# Antibody substitutions at a ferredoxin interface

The target was a bacterial ferredoxin: MANKAEKWADNAPGKFYIDMNCDNCGLCITEAPDNIREGEDHSYIFKQPANDAELQAMRNAMDSCPTESIGDDGE

The starting antibody Fv, numbered sequentially along each chain, was: VH: EVQLVQSGGGLVKPGGSLRLSCAASGITLSRYSMSWVRQAPGKGLEWVSVIKRTGSTYYADSVKGRFTISRDNSKNTLYLQMNSLRAEDTAVYYCARLGTGSRKREPNNYWGQGTLVTVSS VL: DIQMTQSPSSLSASVGDRVTITCRASQSILHFLNWYQQKPGKAPKLLIYAADRLQSGVPSRFSGSGSETEFTLTISSLHPDDFATYYCQQALGKPPITFGQGTKVEIK

This is the structural model for those sequences.
């Protein structure tokens, strides 16, 4: 379960976030390339979803994350 | 303490239906992905289905179209509705939280006690 | 789909022996591999997660190694309690979730 108290600071502010459990595996970037970028030690959300296609991609990324590190309760 | 307590199961004829139940305590099922895993007698583990936190459901090809995973949040209970049962569906069925740990965090990994389903004429 | 292949299918060993079980994935699963122990009539018990991390409460004689496609479970000194069947599982979480066929460890 993603924990907003443990979200990485480099996530763009908003509903979605990646927490400190992220293993930087890159699967979420494949699902949501317009919103998630690779960092040094973890992936992060550089832009919150701006339309329905990006929102669906973010939900697909949530389903695909092995460590369940993507949350949607960030605000 | 987390417990997954299973019920249902039993003997059913080919083409029949059965609903398995998995009542949880110590965790809130709607916050986690939950799976069904089965094991035919003398055989290995076979994943059957998962319901994700988002509500998305996925099935093994061998059961797709015949089985339906669902949960009732008010009862904190996971279900597997099994229709059009076949002899090859005979197995012990486990409900499971198959959490994937990271290198930073231990997983929530819990299994029910198992429920035998026998499909026989 | 990701196929998981375990080797050997079974083995016999004596108390105190070092036991090694291998698991191969048909494509990279990074470090997302679980190892389970299962005794007859019981549900599987998680031993190792993330390829090489020991689950709380599991004896330190169990260890895991590997990444990508090749993984190993090792029991450094076999105890009578370790007589069981062991399974690897790809833990990427991408359906279908797949298990190895199992390795039965028999104590001589």

Every structure and effect on binding described here came from a model's prediction of the interface, not from measurement.

## 1. Heavy-chain Tyr58→Leu, Thr100→Ile and Arg105→Pro

This mutant ranked far lower than the starting design, which remained the reference. Arg105, in CDR-H3, had formed salt bridges with target Glu6 and Asp19, while Thr100 had rested on target Pro66. Proline lacks arginine's charge and constrains the backbone, making it a plausible culprit, but the mutant could not be placed reliably, so its contacts were unknown.

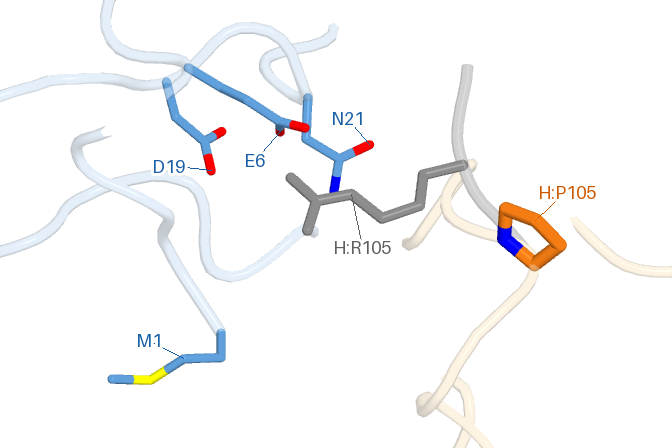
Heavy-chain Arg105→Pro laid onto the earlier pose, with the old side chain gray, the new one orange and target Met1, Glu6, Asp19 and Asn21 blue. Throughout, dashed lines are the polar contacts of just the one model drawn; a bond that most other predictions lack is treated as absent in the text.

## 2. Heavy-chain Ser56→Asp, Arg97→Lys and Arg103→Gln

The predicted effect was strongly negative. Ser56 had hydrogen-bonded to target Asp63, and Arg97 and Arg103 had paired with target Glu68 and Asp23. No dependable binding geometry emerged. Placing one carboxylate beside another, shortening one cation and removing a second could each have hurt on this acidic surface.

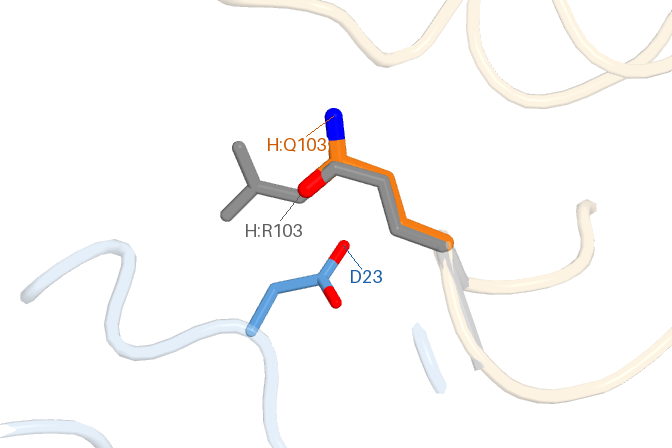
Heavy-chain Arg103→Gln with target Asp23.

## 3. Heavy-chain Arg53→Ile with light-chain Ala91→Ser and Leu92→Asp

The mutant was a poorer predicted binder. In CDR-H2, Arg53 had made a salt bridge to target Glu68 and a hydrogen bond to the Ile70 backbone; isoleucine could make neither and lay against target Met1. Light-chain Asp92 only grazed target Leu27, where leucine had fitted closely. Either loss might have contributed.

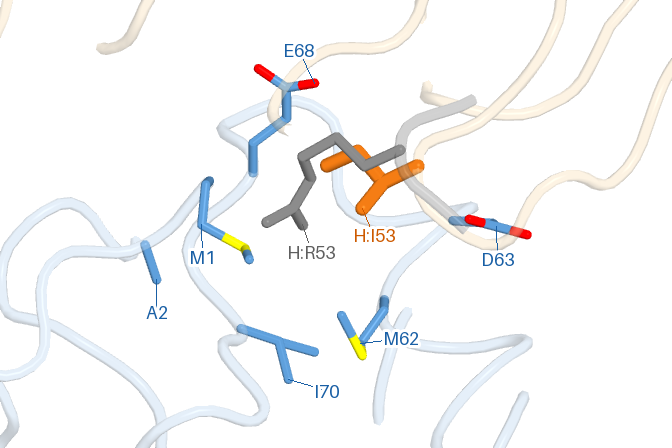
Heavy-chain Arg53→Ile with target Met1, Met62, Asp63, Glu68 and Ile70.

## 4. Heavy-chain Pro107→Gly

This mutant ranked higher and became the reference. Neither residue at this CDR-H3 position touched the target consistently, and some contacts elsewhere disappeared, including the salt bridge from heavy-chain Arg105 to target Asp19. The contacts therefore did not explain the gain. Glycine may have let the loop settle more comfortably.

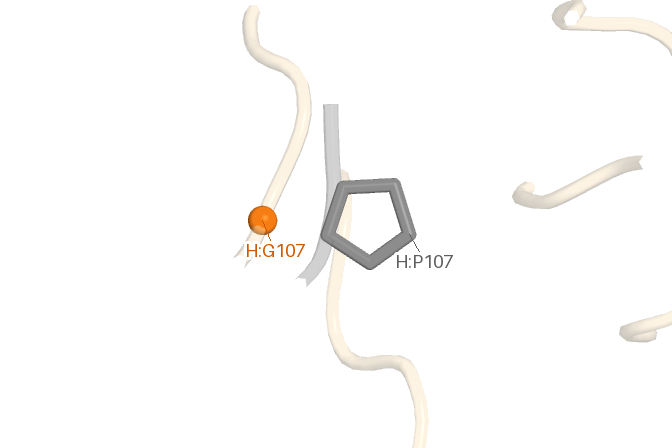
Heavy-chain Pro107→Gly, with no target residue near enough to draw.

## 5. Heavy-chain Tyr32→Leu and Lys104→Arg with light-chain Ala91→Ser

The ranking was essentially unchanged, so the reference stayed. Leu32, in CDR-H1, sat more closely against target Met1 than tyrosine had. Arg104, however, lost lysine's hydrogen bonds to the backbone of target Cys22 and Asp41. A gain and a loss may have cancelled.

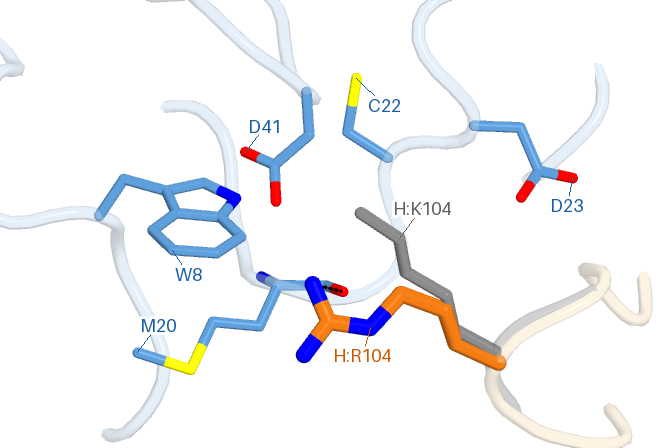
Heavy-chain Lys104→Arg with target Trp8, Met20, Cys22, Asp23 and Asp41.

## 6. Light-chain Gly93→Tyr

The predicted effect was neutral, and the substitution was not kept. This CDR-L3 glycine had skimmed target Asp63, Ser64 and Pro66, whereas tyrosine brushed only Pro66. Heavy-chain Tyr58 also lost its hydrogen bond to target Asp63. The added ring apparently found little to grip.

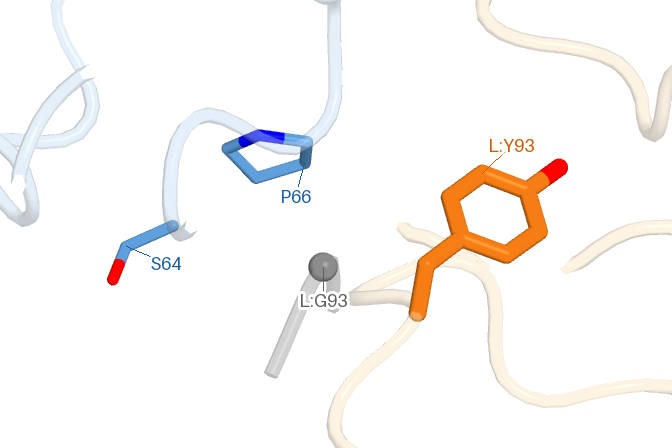
Light-chain Gly93→Tyr with target Ser64 and Pro66.

## 7. Heavy-chain Ser102→His

This single substitution gave a much poorer predicted binder. Ser102, in CDR-H3, had hydrogen-bonded to both the backbone and side chain of target Asn21 while lying against Thr67. Histidine lost those bonds and reached the target Cys22 backbone instead. The site seemed to need a small, precisely placed hydroxyl.

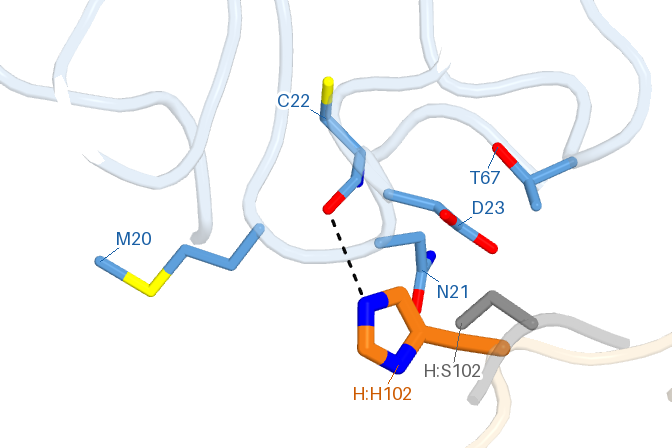
Heavy-chain Ser102→His with target Met20, Asn21, Cys22, Asp23 and Thr67.

## 8. Heavy-chain Thr100→Ser, Ser102→Thr and Arg105→Asn

The mutant ranked far lower. Thr102 retained a hydroxyl yet made no hydrogen bond to target Asn21, perhaps because its methyl group forced another orientation. Asn105 lost the salt bridge to target Glu6, and Ser100 no longer rested on target Glu68. Conservative-looking substitutions thus accompanied a loosening along CDR-H3.

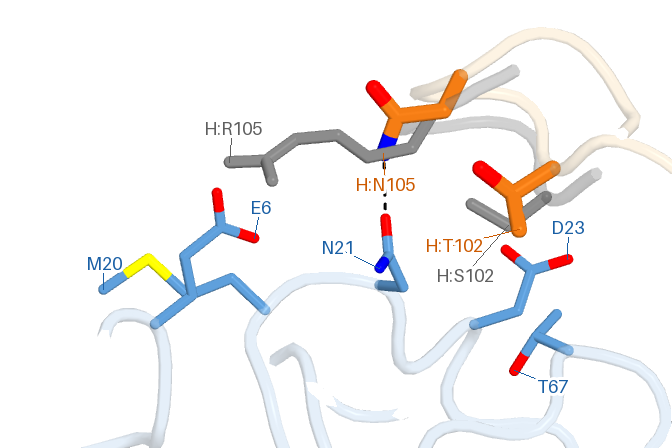
Heavy-chain Ser102→Thr and Arg105→Asn with target Glu6, Met20, Asn21, Asp23 and Thr67.

## 9. Heavy-chain Arg31→Met, Tyr58→Lys and Ser102→Gln

Here the predicted effect was large and negative. Gln102 bonded to the target Thr67 backbone instead of Asn21, again suggesting that another polar partner was no replacement. Lys58, despite its complementary charge, lost contact with target Asp63, and heavy-chain Ser56 lost its bond there too. Met31 gained a backbone hydrogen bond to target Met1, evidently too little to compensate.

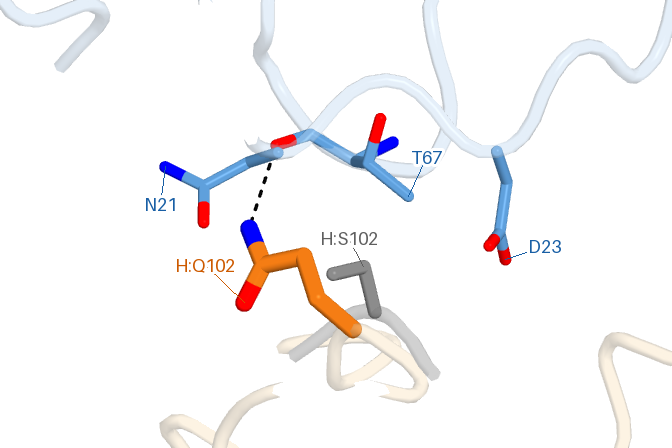
Heavy-chain Ser102→Gln with target Asn21, Asp23 and Thr67.

## 10. Heavy-chain Thr54→Lys, Ser102→Gly and Arg103→Lys

This combination fell far below the reference in rank, and its placement was too uncertain to give contacts. Thr54 had nestled against target Met62 and hydrogen-bonded to Asp63, a fit that a long lysine might spoil. Gly102 had no hydroxyl for target Asn21, and Lys103 lacked the guanidinium of the arginine beside target Asp23.

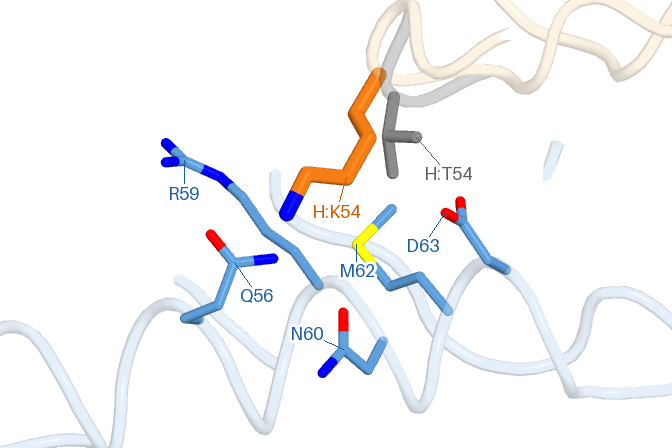
Heavy-chain Thr54→Lys laid onto the earlier pose, with target Arg59, Asn60, Met62 and Asp63.

## 11. Light-chain Leu92→Tyr

The mutant was a comparable predicted binder, and leucine was retained. Tyrosine covered target Leu27 as leucine had, suggesting that this CDR-L3 position accepted either aliphatic or aromatic bulk.

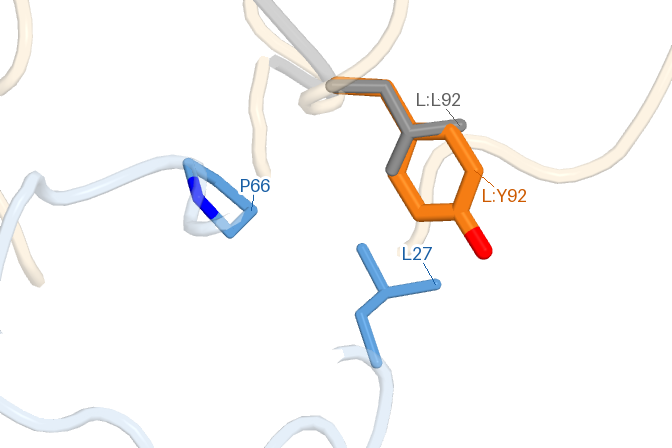
Light-chain Leu92→Tyr with target Leu27 and Pro66.

## 12. Light-chain Phe32→Val

The predicted effect was negative. The CDR-L1 phenylalanine had spanned target Asp23, Cys25 and Pro66, but valine reached only Pro66. Both side chains are hydrophobic, so the ring's size and flat face probably mattered.

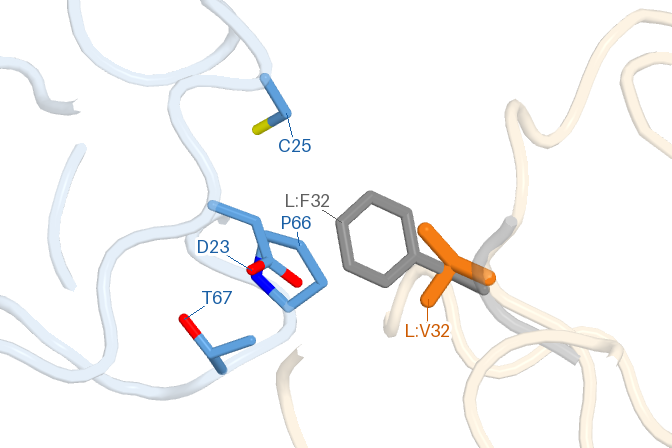
Light-chain Phe32→Val with target Asp23, Cys25, Pro66 and Thr67.

## 13. Heavy-chain Arg103→Asn and Arg105→His with light-chain Leu92→Thr

The result was a far poorer predicted binder. Asn103 let go of target Asp23, and light-chain His31 stopped pressing against it. His105 hydrogen-bonded to target Asn21 but gave up the Glu6 salt bridge, while Thr92 left target Leu27. These shorter side chains seemed to sacrifice both charge pairing and hydrophobic cover.

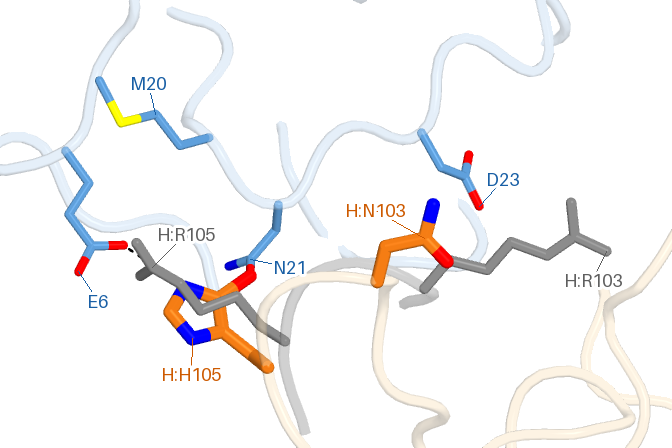
Heavy-chain Arg105→His and Arg103→Asn with target Glu6, Met20, Asn21 and Asp23.

## 14. Heavy-chain Arg31→Pro, Tyr32→Leu and Thr100→Val

The predicted effect was positive, and all three substitutions entered the reference. Valine, shaped like threonine but nonpolar, lay against target Thr67 as well as Glu68. Leu32 settled on target Met1 as Pro31 drew back. Heavy-chain Arg53 also shifted from target Glu68 and Ile70 to touch Met62 and form salt bridges with Asp72 and Asp73. This rearrangement may have helped, although no substitution could be credited alone.

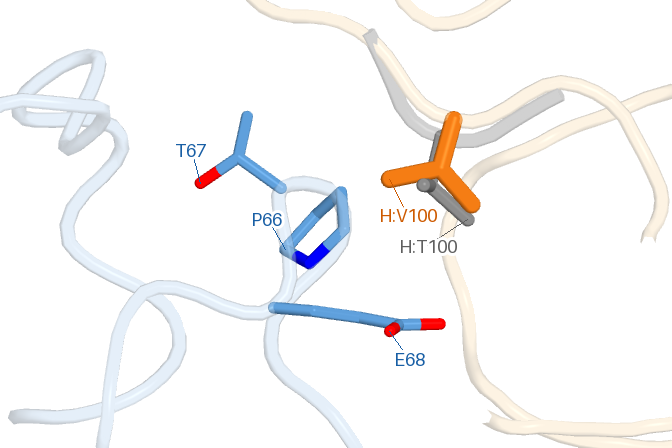
Heavy-chain Thr100→Val with target Pro66, Thr67 and Glu68.

## 15. Heavy-chain Ser56→Asn and Tyr58→Trp with light-chain Ala91→Ser

This mutant was a better predicted binder and replaced the reference. In CDR-H2, Asn56 preserved the hydrogen bond to target Asp63 without adding negative charge. Trp58 lost tyrosine's hydrogen bond but still lay against Asp63, perhaps benefiting from its broader ring. Ser91, like alanine, scarcely met target Pro66. The contacts did not clearly account for the gain.

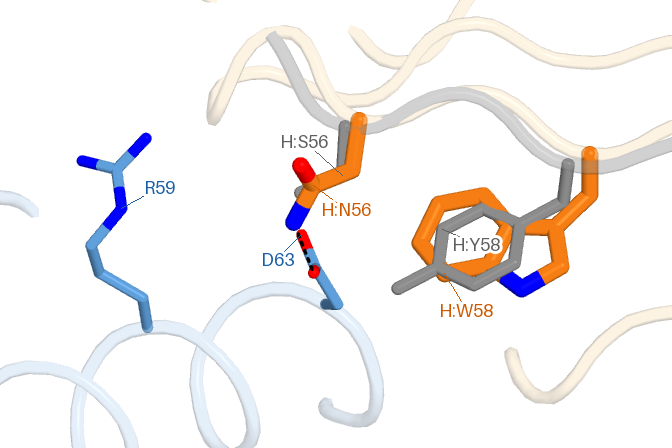
Heavy-chain Tyr58→Trp and Ser56→Asn with target Arg59 and Asp63.

## The resulting design

The best design combined the substitutions of mutants 4, 14 and 15. It ranked far higher than the start and had a confidently predicted interface.

Its sequence was: VH: EVQLVQSGGGLVKPGGSLRLSCAASGITLSPLSMSWVRQAPGKGLEWVSVIKRTGNTWYADSVKGRFTISRDNSKNTLYLQMNSLRAEDTAVYYCARLGVGSRKREGNNYWGQGTLVTVSS VL: DIQMTQSPSSLSASVGDRVTITCRASQSILHFLNWYQQKPGKAPKLLIYAADRLQSGVPSRFSGSGSETEFTLTISSLHPDDFATYYCQQSLGKPPITFGQGTKVEIK

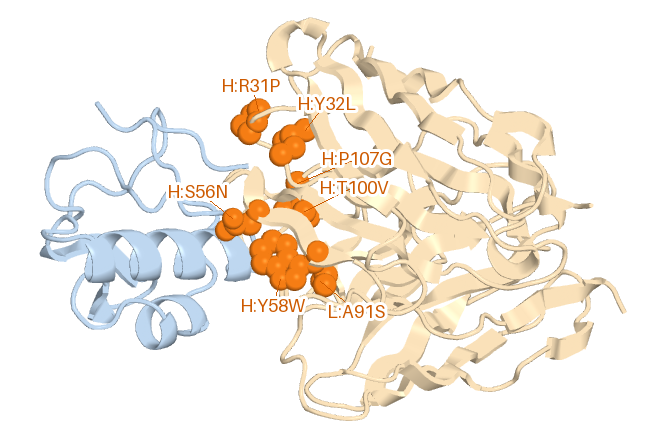
The final complex, with the target pale blue, the binder pale orange and side chains differing from the start as orange spheres.

## What the predictions favored

The predictions favored basic and hydrogen-bonding side chains facing the target's acidic residues. Heavy-chain Arg53 paired with target Asp72 and Asp73, Arg97 with Glu68 and Arg105 with Glu6. Heavy-chain Arg103 and light-chain His31 held target Asp23, while heavy-chain Lys104 bonded to the target backbone. Heavy-chain Lys52, Thr54, Asn56 and Trp58 surrounded target Asp63.

The clearest single-substitution evidence supported a small hydroxyl at heavy-chain 102, beside target Asn21, and an aromatic ring at light-chain 32, over target Cys25 and Pro66. Glycine was preferred to proline at heavy-chain 107. Leucine or tyrosine at light-chain 92 suited target Leu27. Heavy-chain Leu32 on target Met1 and Val100 on target Thr67 and Glu68 were favored only as part of a combination.

The predictions argued against replacing heavy-chain Ser102 or shrinking light-chain Phe32. More tentatively, because these substitutions came in groups, they disfavored replacing the interface arginines at heavy-chain 53, 97, 103 and 105, putting an acid beside target Asp63, or offering target Leu27 a short polar side chain.